The target was the circadian clock protein KaiB from Betaproteobacteria.

Target sequence: MGEHGKFKYRFLLYVTGRTPRSLRACANLRHICEQYLGGEGIAYELSLIDILEHPELAETAHILATPAMIRTAPPPVCRIIGDLSDAAKVLAALGILDSDLPSGPSHKENMP

Starting nanobody, numbered sequentially: EVQLVESGGGLVQAGGSLRLSCVASGITVAGSILAWYRQPPGNERDWVATIDPFGTVYADSVKGRFTVSRDNAKNTLYLQMNSLEPEDTATYYCWDYWYDIWGQGTLVTVSS

Here is the predicted structure of the unmutated complex.
Amino acid sequence: MGEHGKFKYRFLLYVTGRTPRSLRACANLRHICEQYLGGEGIAYELSLIDILEHPELAETAHILATPAMIRTAPPPVCRIIGDLSDAAKVLAALGILDSDLPSGPSHKENMP
Amino acid sequence: EVQLVESGGGLVQAGGSLRLSCVASGITVAGSILAWYRQPPGNERDWVATIDPFGTVYADSVKGRFTVSRDNAKNTLYLQMNSLEPEDTATYYCWDYWYDIWGQGTLVTVSS
């Protein structure tokens, strides 16, 4: 199989109404997905859930604060609270590592 | 109080089909993030599929052969397995994300 084992990503984004913070969270998540998944040919899906319209879904998923993003696939499932404005933190939490860029001078630390 | 009970496992010939059930209590399947995993004999648990309120994602090894569905009236999650291969032999588990609860498992043996 020539596939590289990359899985389809699936995200739920819970928001409360169409506030500036909700719109920002949605825009940030779409940007991250487009740049770091779509740009690499990785399929993804995103569902926006407004808990004012679907309060039963927030209860079932135990959403206590919004915006909240849950990546439901691939494993492990992860949850991030907030407007997703720090792309580096979001990418780290999602396990999307940039192995092709300078990993940083990983600090082998010219230690003797 | 949250409980997941799998059933429907058994012995099946390669190429055959089998449907597994996961009956839930203490949670509502309709809004939950649930997954199927399997543990082949002597190996670690492998992810099979995840379902959330608006979508389902499958591991590459089962895509096109396995289908996850739910019956909200019976509060039950299903795994329909078609075109079974000996490599699908495993104990199959359902899992709830929020409570981190597993069922007891149901054994599927696929004979050549």
């Amino acid at each position: 199989m020539g596939e590289h084992g990359k899985f389809k990503y699936r995200f739920l984004l819970y928001v409360t109404g169409r506030t500036p913070r909700s719109l920002r969270a949605c825009a940030n998540l779409r940007h991250i997905c487009e740049q770091y998944l779509g740009g690499e040919g990785i399929a993804y899906e995103l569902s926006l859930i407004d808990i004012l319209e679907h309060p039963e879904l927030a209860e079932t998923a135990h959403i206590l604060a919004t915006p909240a993003m849950i990546r439901t696939a691939p494993p492990p499932v992860c949850r991030i609270i907030g407007d997703l404005s720090d792309a580096a933190k979001v990418l780290a939490a999602l396990g999307i590592l940039d192995s092709d860029l300078p990993s940083g001078p990983s600090h082998k630390e010219n230690m003797p | 109080e949250v409980q997941l009970v799998e059933s429907g496992g058994g012995l099946v010939q390669a190429g055959g089909s089998l449907r597994l059930s996961c009956v839930a209590s203490g949670i509502t399947v309709a809004g939950s993030i649930l997954a199927w995993y399997r543990q082949p004999p002597g190996n670690e648990r492998d992810w099979v599929a995840t379902i959330d309120p608006f979508g389902t994602v499958y591991a590459d090894s089962v895509k096109g052969r396995f289908t996850v569905s739910r019956d909200n009236a019976k509060n039950t999650l299903y795994l329909q397995m078609n075109s079974l291969e000996p490599e699908d032999t495993a104990t199959y588990y359902c899992w709830d994300y929020w409570y981190d609860i597993w069922g007891q498992g149901t054994l599927v043996t696929v004979s050549s």

Every statement about binding rests on a predicted score for the interface, and the structures too were computed rather than measured.

The first step changed binder Asp52 to Gly in CDR2 and was predicted to be severely damaging. The aspartate had formed a salt bridge with target Arg10, hydrogen-bonded to Thr72 and lain against Leu12. Glycine has no side chain to supply these interactions, which may explain why the variant could not be placed reliably.

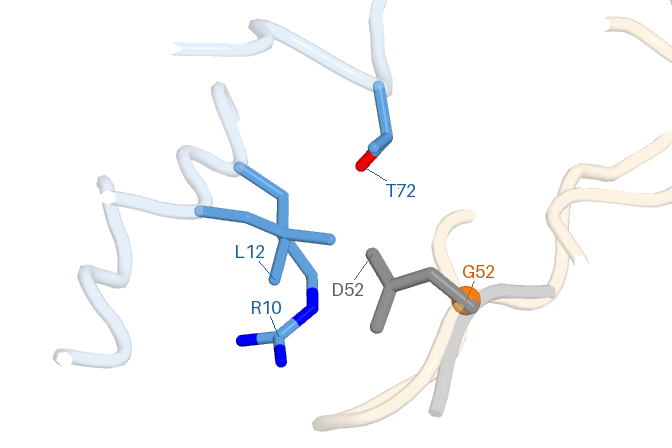
Asp52 to Gly is overlaid on the earlier pose, with the old side chain gray, the new residue orange and target Arg10, Leu12 and Thr72 blue. In every panel, a dashed line is a polar contact in that particular model; a bond that most other predictions lack is treated as absent in the text.

Ile33 to Val in CDR1, combined with Gly55 to Pro in CDR2, underperformed badly in silico and gave no dependable complex. Ile33 had rested on target Ile70 and Thr72, while Gly55 had only grazed target Arg10. Either reduced hydrophobic bulk or a constrained loop backbone could have been responsible.

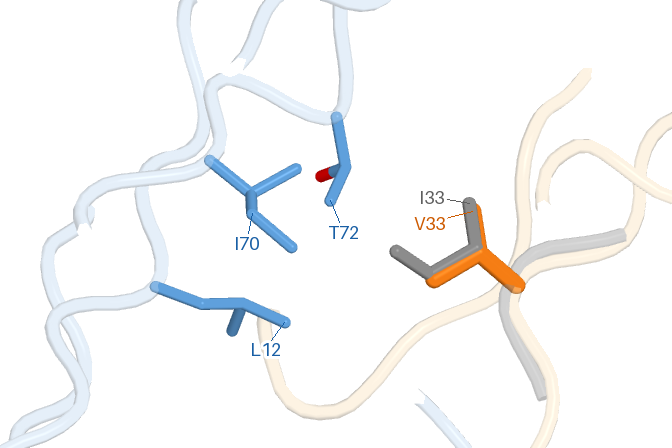
Ile33 to Val is superimposed on the earlier pose beside target Leu12, Ile70 and Thr72.

Changing Tyr58 to Trp in CDR2 gave a design that was probably inferior by the score. Neither side chain touched the target consistently, and binder Tyr99 gained a hydrogen bond to target His62, so the contacts did not explain the apparent decline.

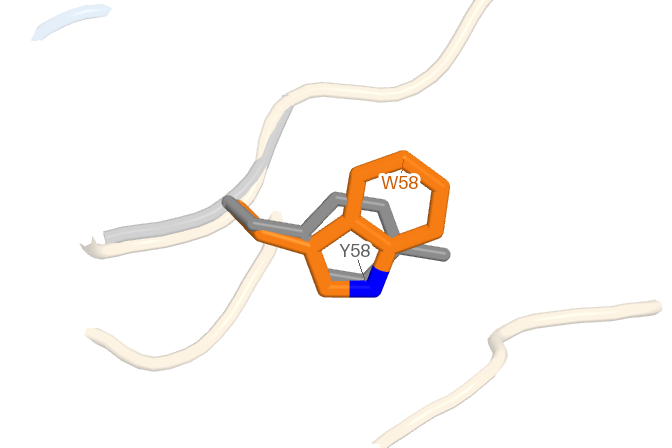
Tyr58 to Trp is shown with no target residue close enough to draw.

The next step paired Gly55 to Glu with Tyr97 to Glu in CDR3 and was computed to be highly unfavorable. No reliable binding mode emerged. Tyr97 had covered target Val77, a nonpolar partner ill suited to a carboxylate, although the loss of the flexible glycine may also have mattered.

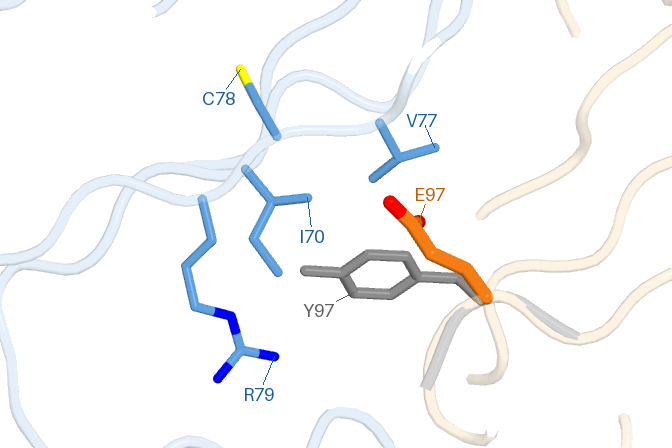
Tyr97 to Glu is overlaid on the earlier pose near target Ile70, Val77, Cys78 and Arg79.

With Val57 to Ser in CDR2, the nanobody outperformed the starting design in silico and became the incumbent. Valine had leaned on target Arg10 and Ala73, which the smaller, polar serine merely brushed. Binder Thr50 and Asp52 lost some packing, but Gly31 gained a backbone hydrogen bond to target Thr60, and binder Tyr97 reached target Ile70 and hydrogen-bonded to Arg79. The benefit may therefore have come from a resettling of the wider interface.

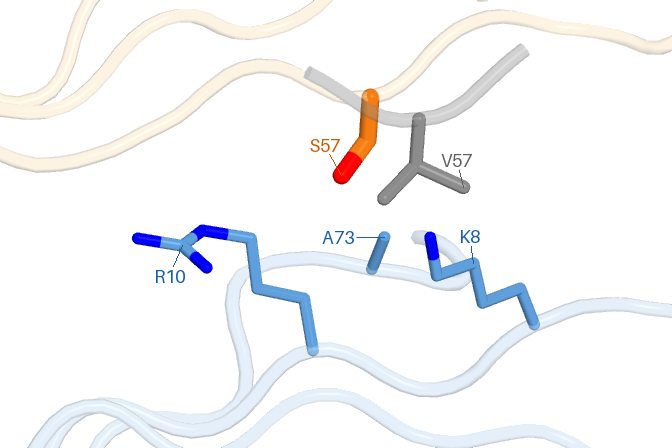
Val57 to Ser appears beside target Lys8, Arg10 and Ala73.

On this background, Phe54 to Glu in CDR2 was far inferior by the score. The phenylalanine had nestled against target Ile49, His54 and Leu57, with a backbone hydrogen bond to Arg10. The variant lacked a trustworthy pose, plausibly because a charge suited this largely hydrophobic patch poorly.

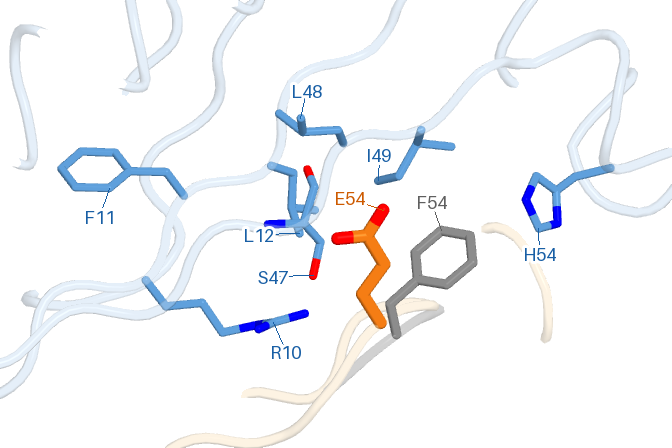
Phe54 to Glu is superimposed on the earlier pose near target Arg10, Ile49, His54 and their neighbors.

Two CDR3 edits, Tyr97 to Phe and Trp98 to Phe, were together predicted to be tolerated, with no clear gain, and were not retained. Phe97 lost the hydrogen bond to target Arg79 but lay along Ile70, Val77, Cys78 and Arg79. Binder Phe98 preserved the tryptophan's contacts with target Thr60, Ile63, Leu64 and Ile70, suggesting that a smaller aromatic ring sufficed there.

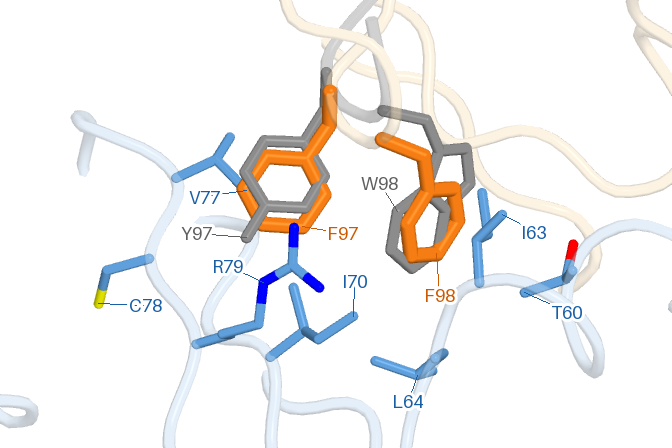
Tyr97 to Phe and Trp98 to Phe are shown with target Thr60, Ile63, Leu64, Ile70, Val77, Cys78 and Arg79.

Gly55 to Trp was computed to be strongly unfavorable. The indole reached target Arg10 and Glu45, but binder Gly31 and Phe54 lost their backbone hydrogen bonds to the target, and Pro53 parted from target Leu57. In this setting, the added bulk seemed to disturb more than it contributed.

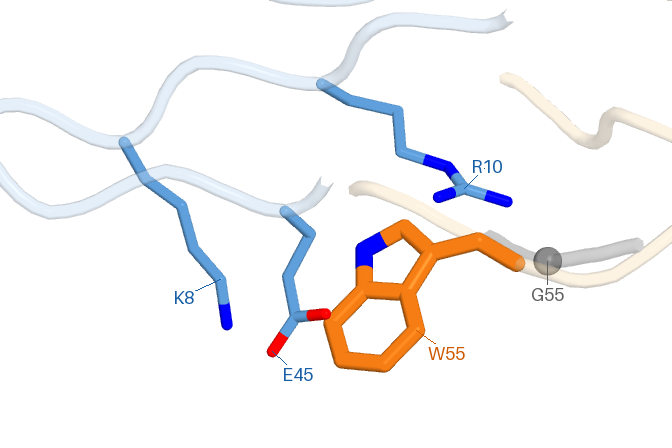
Gly55 to Trp is drawn near target Lys8, Arg10 and Glu45.

Phe54 to Val was predicted to be advantageous and joined Ser57 in the incumbent. Of the phenylalanine's target partners, valine kept only Ile49. Binder Asp52 regained its packing against target Thr72, and binder Pro53 moved from target Leu57 to Ile49, although Tyr97 lost its hydrogen bond to target Arg79. A compact hydrophobic residue may have let CDR2 sit more comfortably.

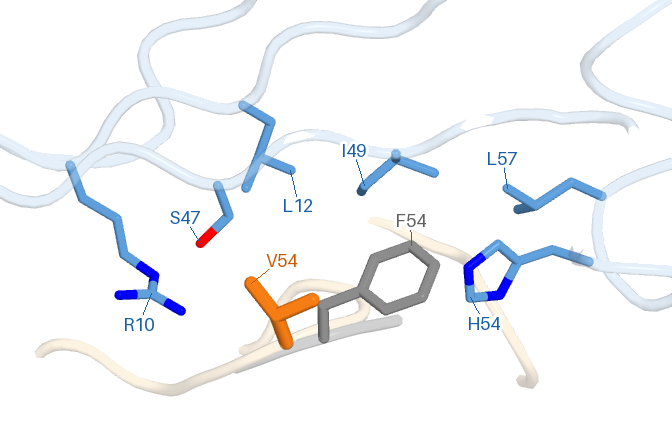
Phe54 to Val appears among target Arg10, Leu12, Ser47, Ile49, His54 and Leu57.

A step combining Gly31 to His in CDR1 with Tyr99 to Thr in CDR3 underperformed the incumbent by a wide margin in silico. Histidine pressed against target Glu56, Leu57 and Thr60, where glycine had made only glancing contact, while binder position 99 had no stable partner before or after. Binder Pro53 and Trp98 lost touch with target Ile49 and Leu64, respectively. Crowding was one possible cause, but the two edits were not separated.

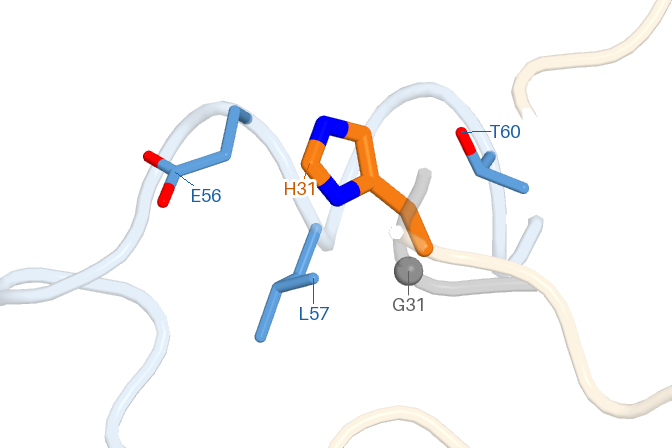
Gly31 to His is shown against target Glu56, Leu57 and Thr60.

Tyr97 to Phe, this time alone, was markedly inferior by the score. Tyrosine had contacted target Val77, Ser106 and Lys108, whereas phenylalanine met Ile70, Val77 and Arg79. The hydroxyl evidently mattered to the prediction in this background, but the contacts did not account for so large a drop.

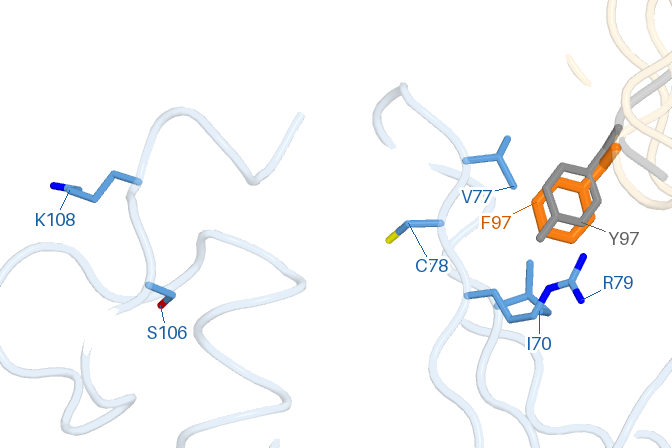
Tyr97 to Phe is drawn with target Ile70, Val77, Cys78, Arg79, Ser106 and Lys108.

For Pro53 to Val in CDR2, the computed effect was very unfavorable. Proline had rested on target Ile49, and the variant could not be positioned with confidence. Since valine is also hydrophobic, the loss of proline's hold on the loop shape was the likelier explanation.

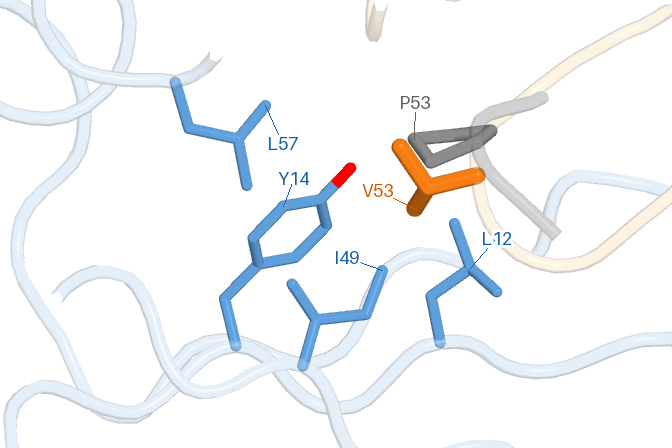
Pro53 to Val is overlaid on the earlier pose beside target Leu12, Tyr14, Ile49 and Leu57.

Gly55 to Trp and Trp98 to Phe, made together, were superior by the score, and both entered the incumbent. Where glycine had scarcely reached target Arg10, Trp55 spread across Arg10, Phe11, Leu12, Glu45, Leu46 and Ser47 and hydrogen-bonded to Glu45. Binder Phe98 kept that position's contacts and added target Tyr14. Target Arg10 lost its salt bridge to binder Asp52 but gained a backbone hydrogen bond with binder Thr56. The earlier change to Val54 may have made room for the indole, though this step could not divide the credit between its edits.

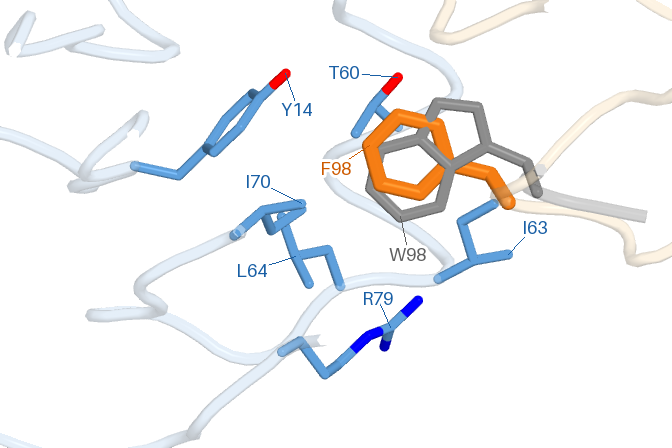
Trp98 to Phe appears among target Tyr14, Thr60, Ile63, Leu64, Ile70 and Arg79.

Val54 to Ser, together with Asp100 to Pro in CDR3, was predicted to be highly damaging and left the binding mode uncertain. Val54 had been touching target Leu12 and Ser47, while Asp100 had no lasting contact. Lost hydrophobic packing, a distorted CDR3 or both could have been the cause.

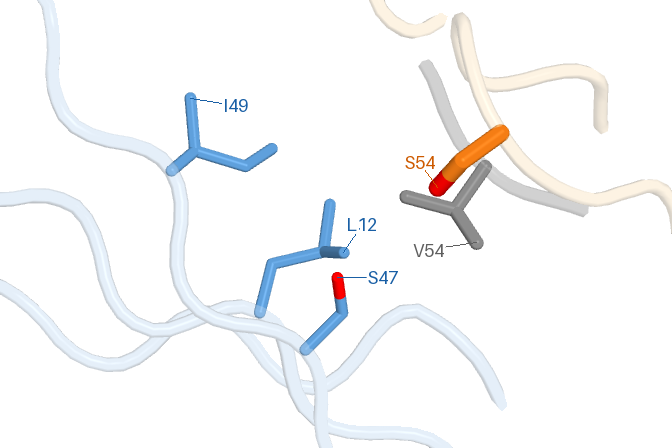
Val54 to Ser is superimposed on the earlier pose near target Leu12, Ser47 and Ile49.

The CDR3 edit Trp95 to Met underperformed sharply in silico. Methionine did not maintain the tryptophan's contact with target Val77, and binder Ile33 lost the same partner. The broad, rigid ring may have both covered Val77 and supported neighboring binder residues.

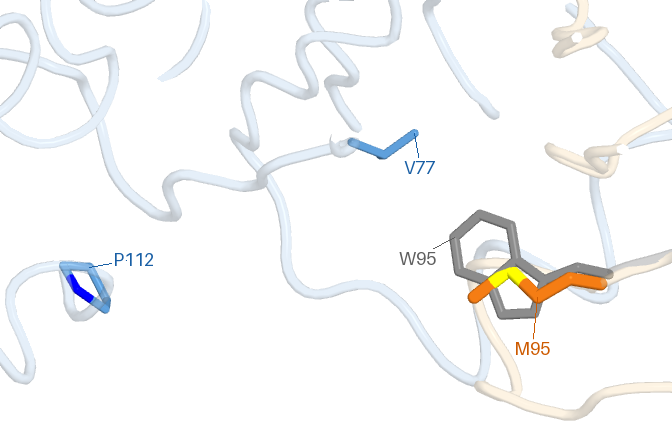
Trp95 to Met is shown with target Val77 and Pro112.

Trp55 to Ser was computed to be unfavorable. Serine touched and hydrogen-bonded to target Arg10 but gave up the rest of the strand surface that the indole had covered, and binder Ile33, Asp52 and Val54 also lost packing. This supported a contribution from Trp55 itself in the incumbent.

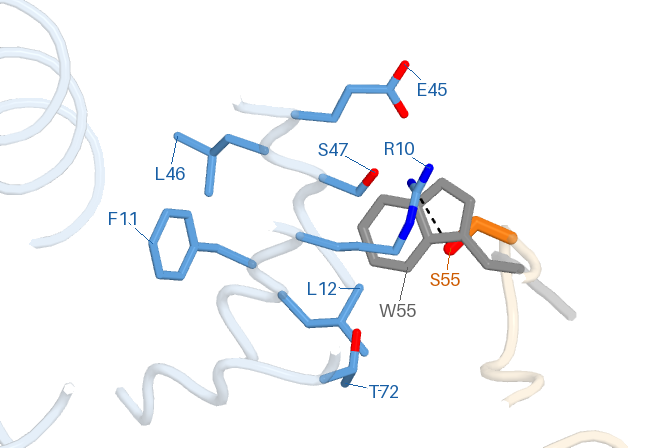
Trp55 to Ser is drawn beside target Arg10, Phe11, Leu12, Glu45, Leu46, Ser47 and Thr72.

Thr50 to Asp in CDR2 was far inferior by the score and yielded no credible complex. Threonine had only skimmed target Thr72, so lost contact explained little. Burying a charge near the interface may have been costly.

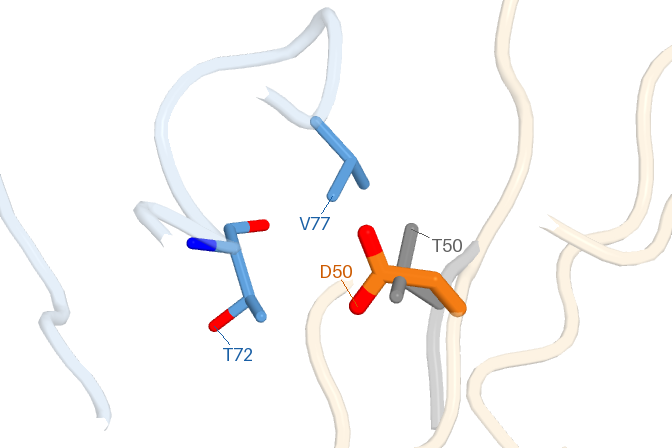
Thr50 to Asp is overlaid on the earlier pose near target Thr72 and Val77.

The best design overall carried Phe54 to Val, Gly55 to Trp, Val57 to Ser and Trp98 to Phe. It far outperformed the starting nanobody in silico, and its interface was predicted with confidence.

Final sequence: EVQLVESGGGLVQAGGSLRLSCVASGITVAGSILAWYRQPPGNERDWVATIDPVWTSYADSVKGRFTVSRDNAKNTLYLQMNSLEPEDTATYYCWDYFYDIWGQGTLVTVSS

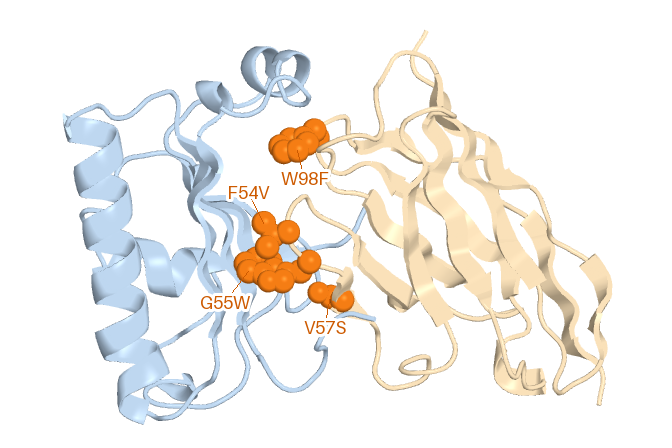
The final complex is shown with the target pale blue, the binder pale orange and the side chains that differ from the start as orange spheres.

The predictions favored a CDR2 fitted closely to the target's strands. Binder Asp52 hydrogen-bonded to target Thr72, while rigid Pro53 and compact, hydrophobic Val54 covered the area around target Leu12. Small, polar Ser57 and the Thr56 backbone engaged target Arg10. A large aromatic residue at binder position 55 spanned the strands bearing target Arg10 and Glu45, but it was favored only in the design that also held Val54 and Phe98.

Elsewhere, the preferred interface was hydrophobic and aromatic. Binder Ile33, Trp95 and Tyr97 gathered around target Val77, with the tyrosine hydrogen-bonding to Arg79, and binder Phe98 lay against target Tyr14, Thr60, Ile63, Leu64 and Ile70. The predictions argued against acidic residues at binder positions 50 and 54, and against giving up Asp52, Pro53, Trp95 or, once Val54 was present, the Tyr97 hydroxyl. Paired edits also cast doubt on Val33, His31, Ser54 and Glu97 in the binder, although none of these was tested alone.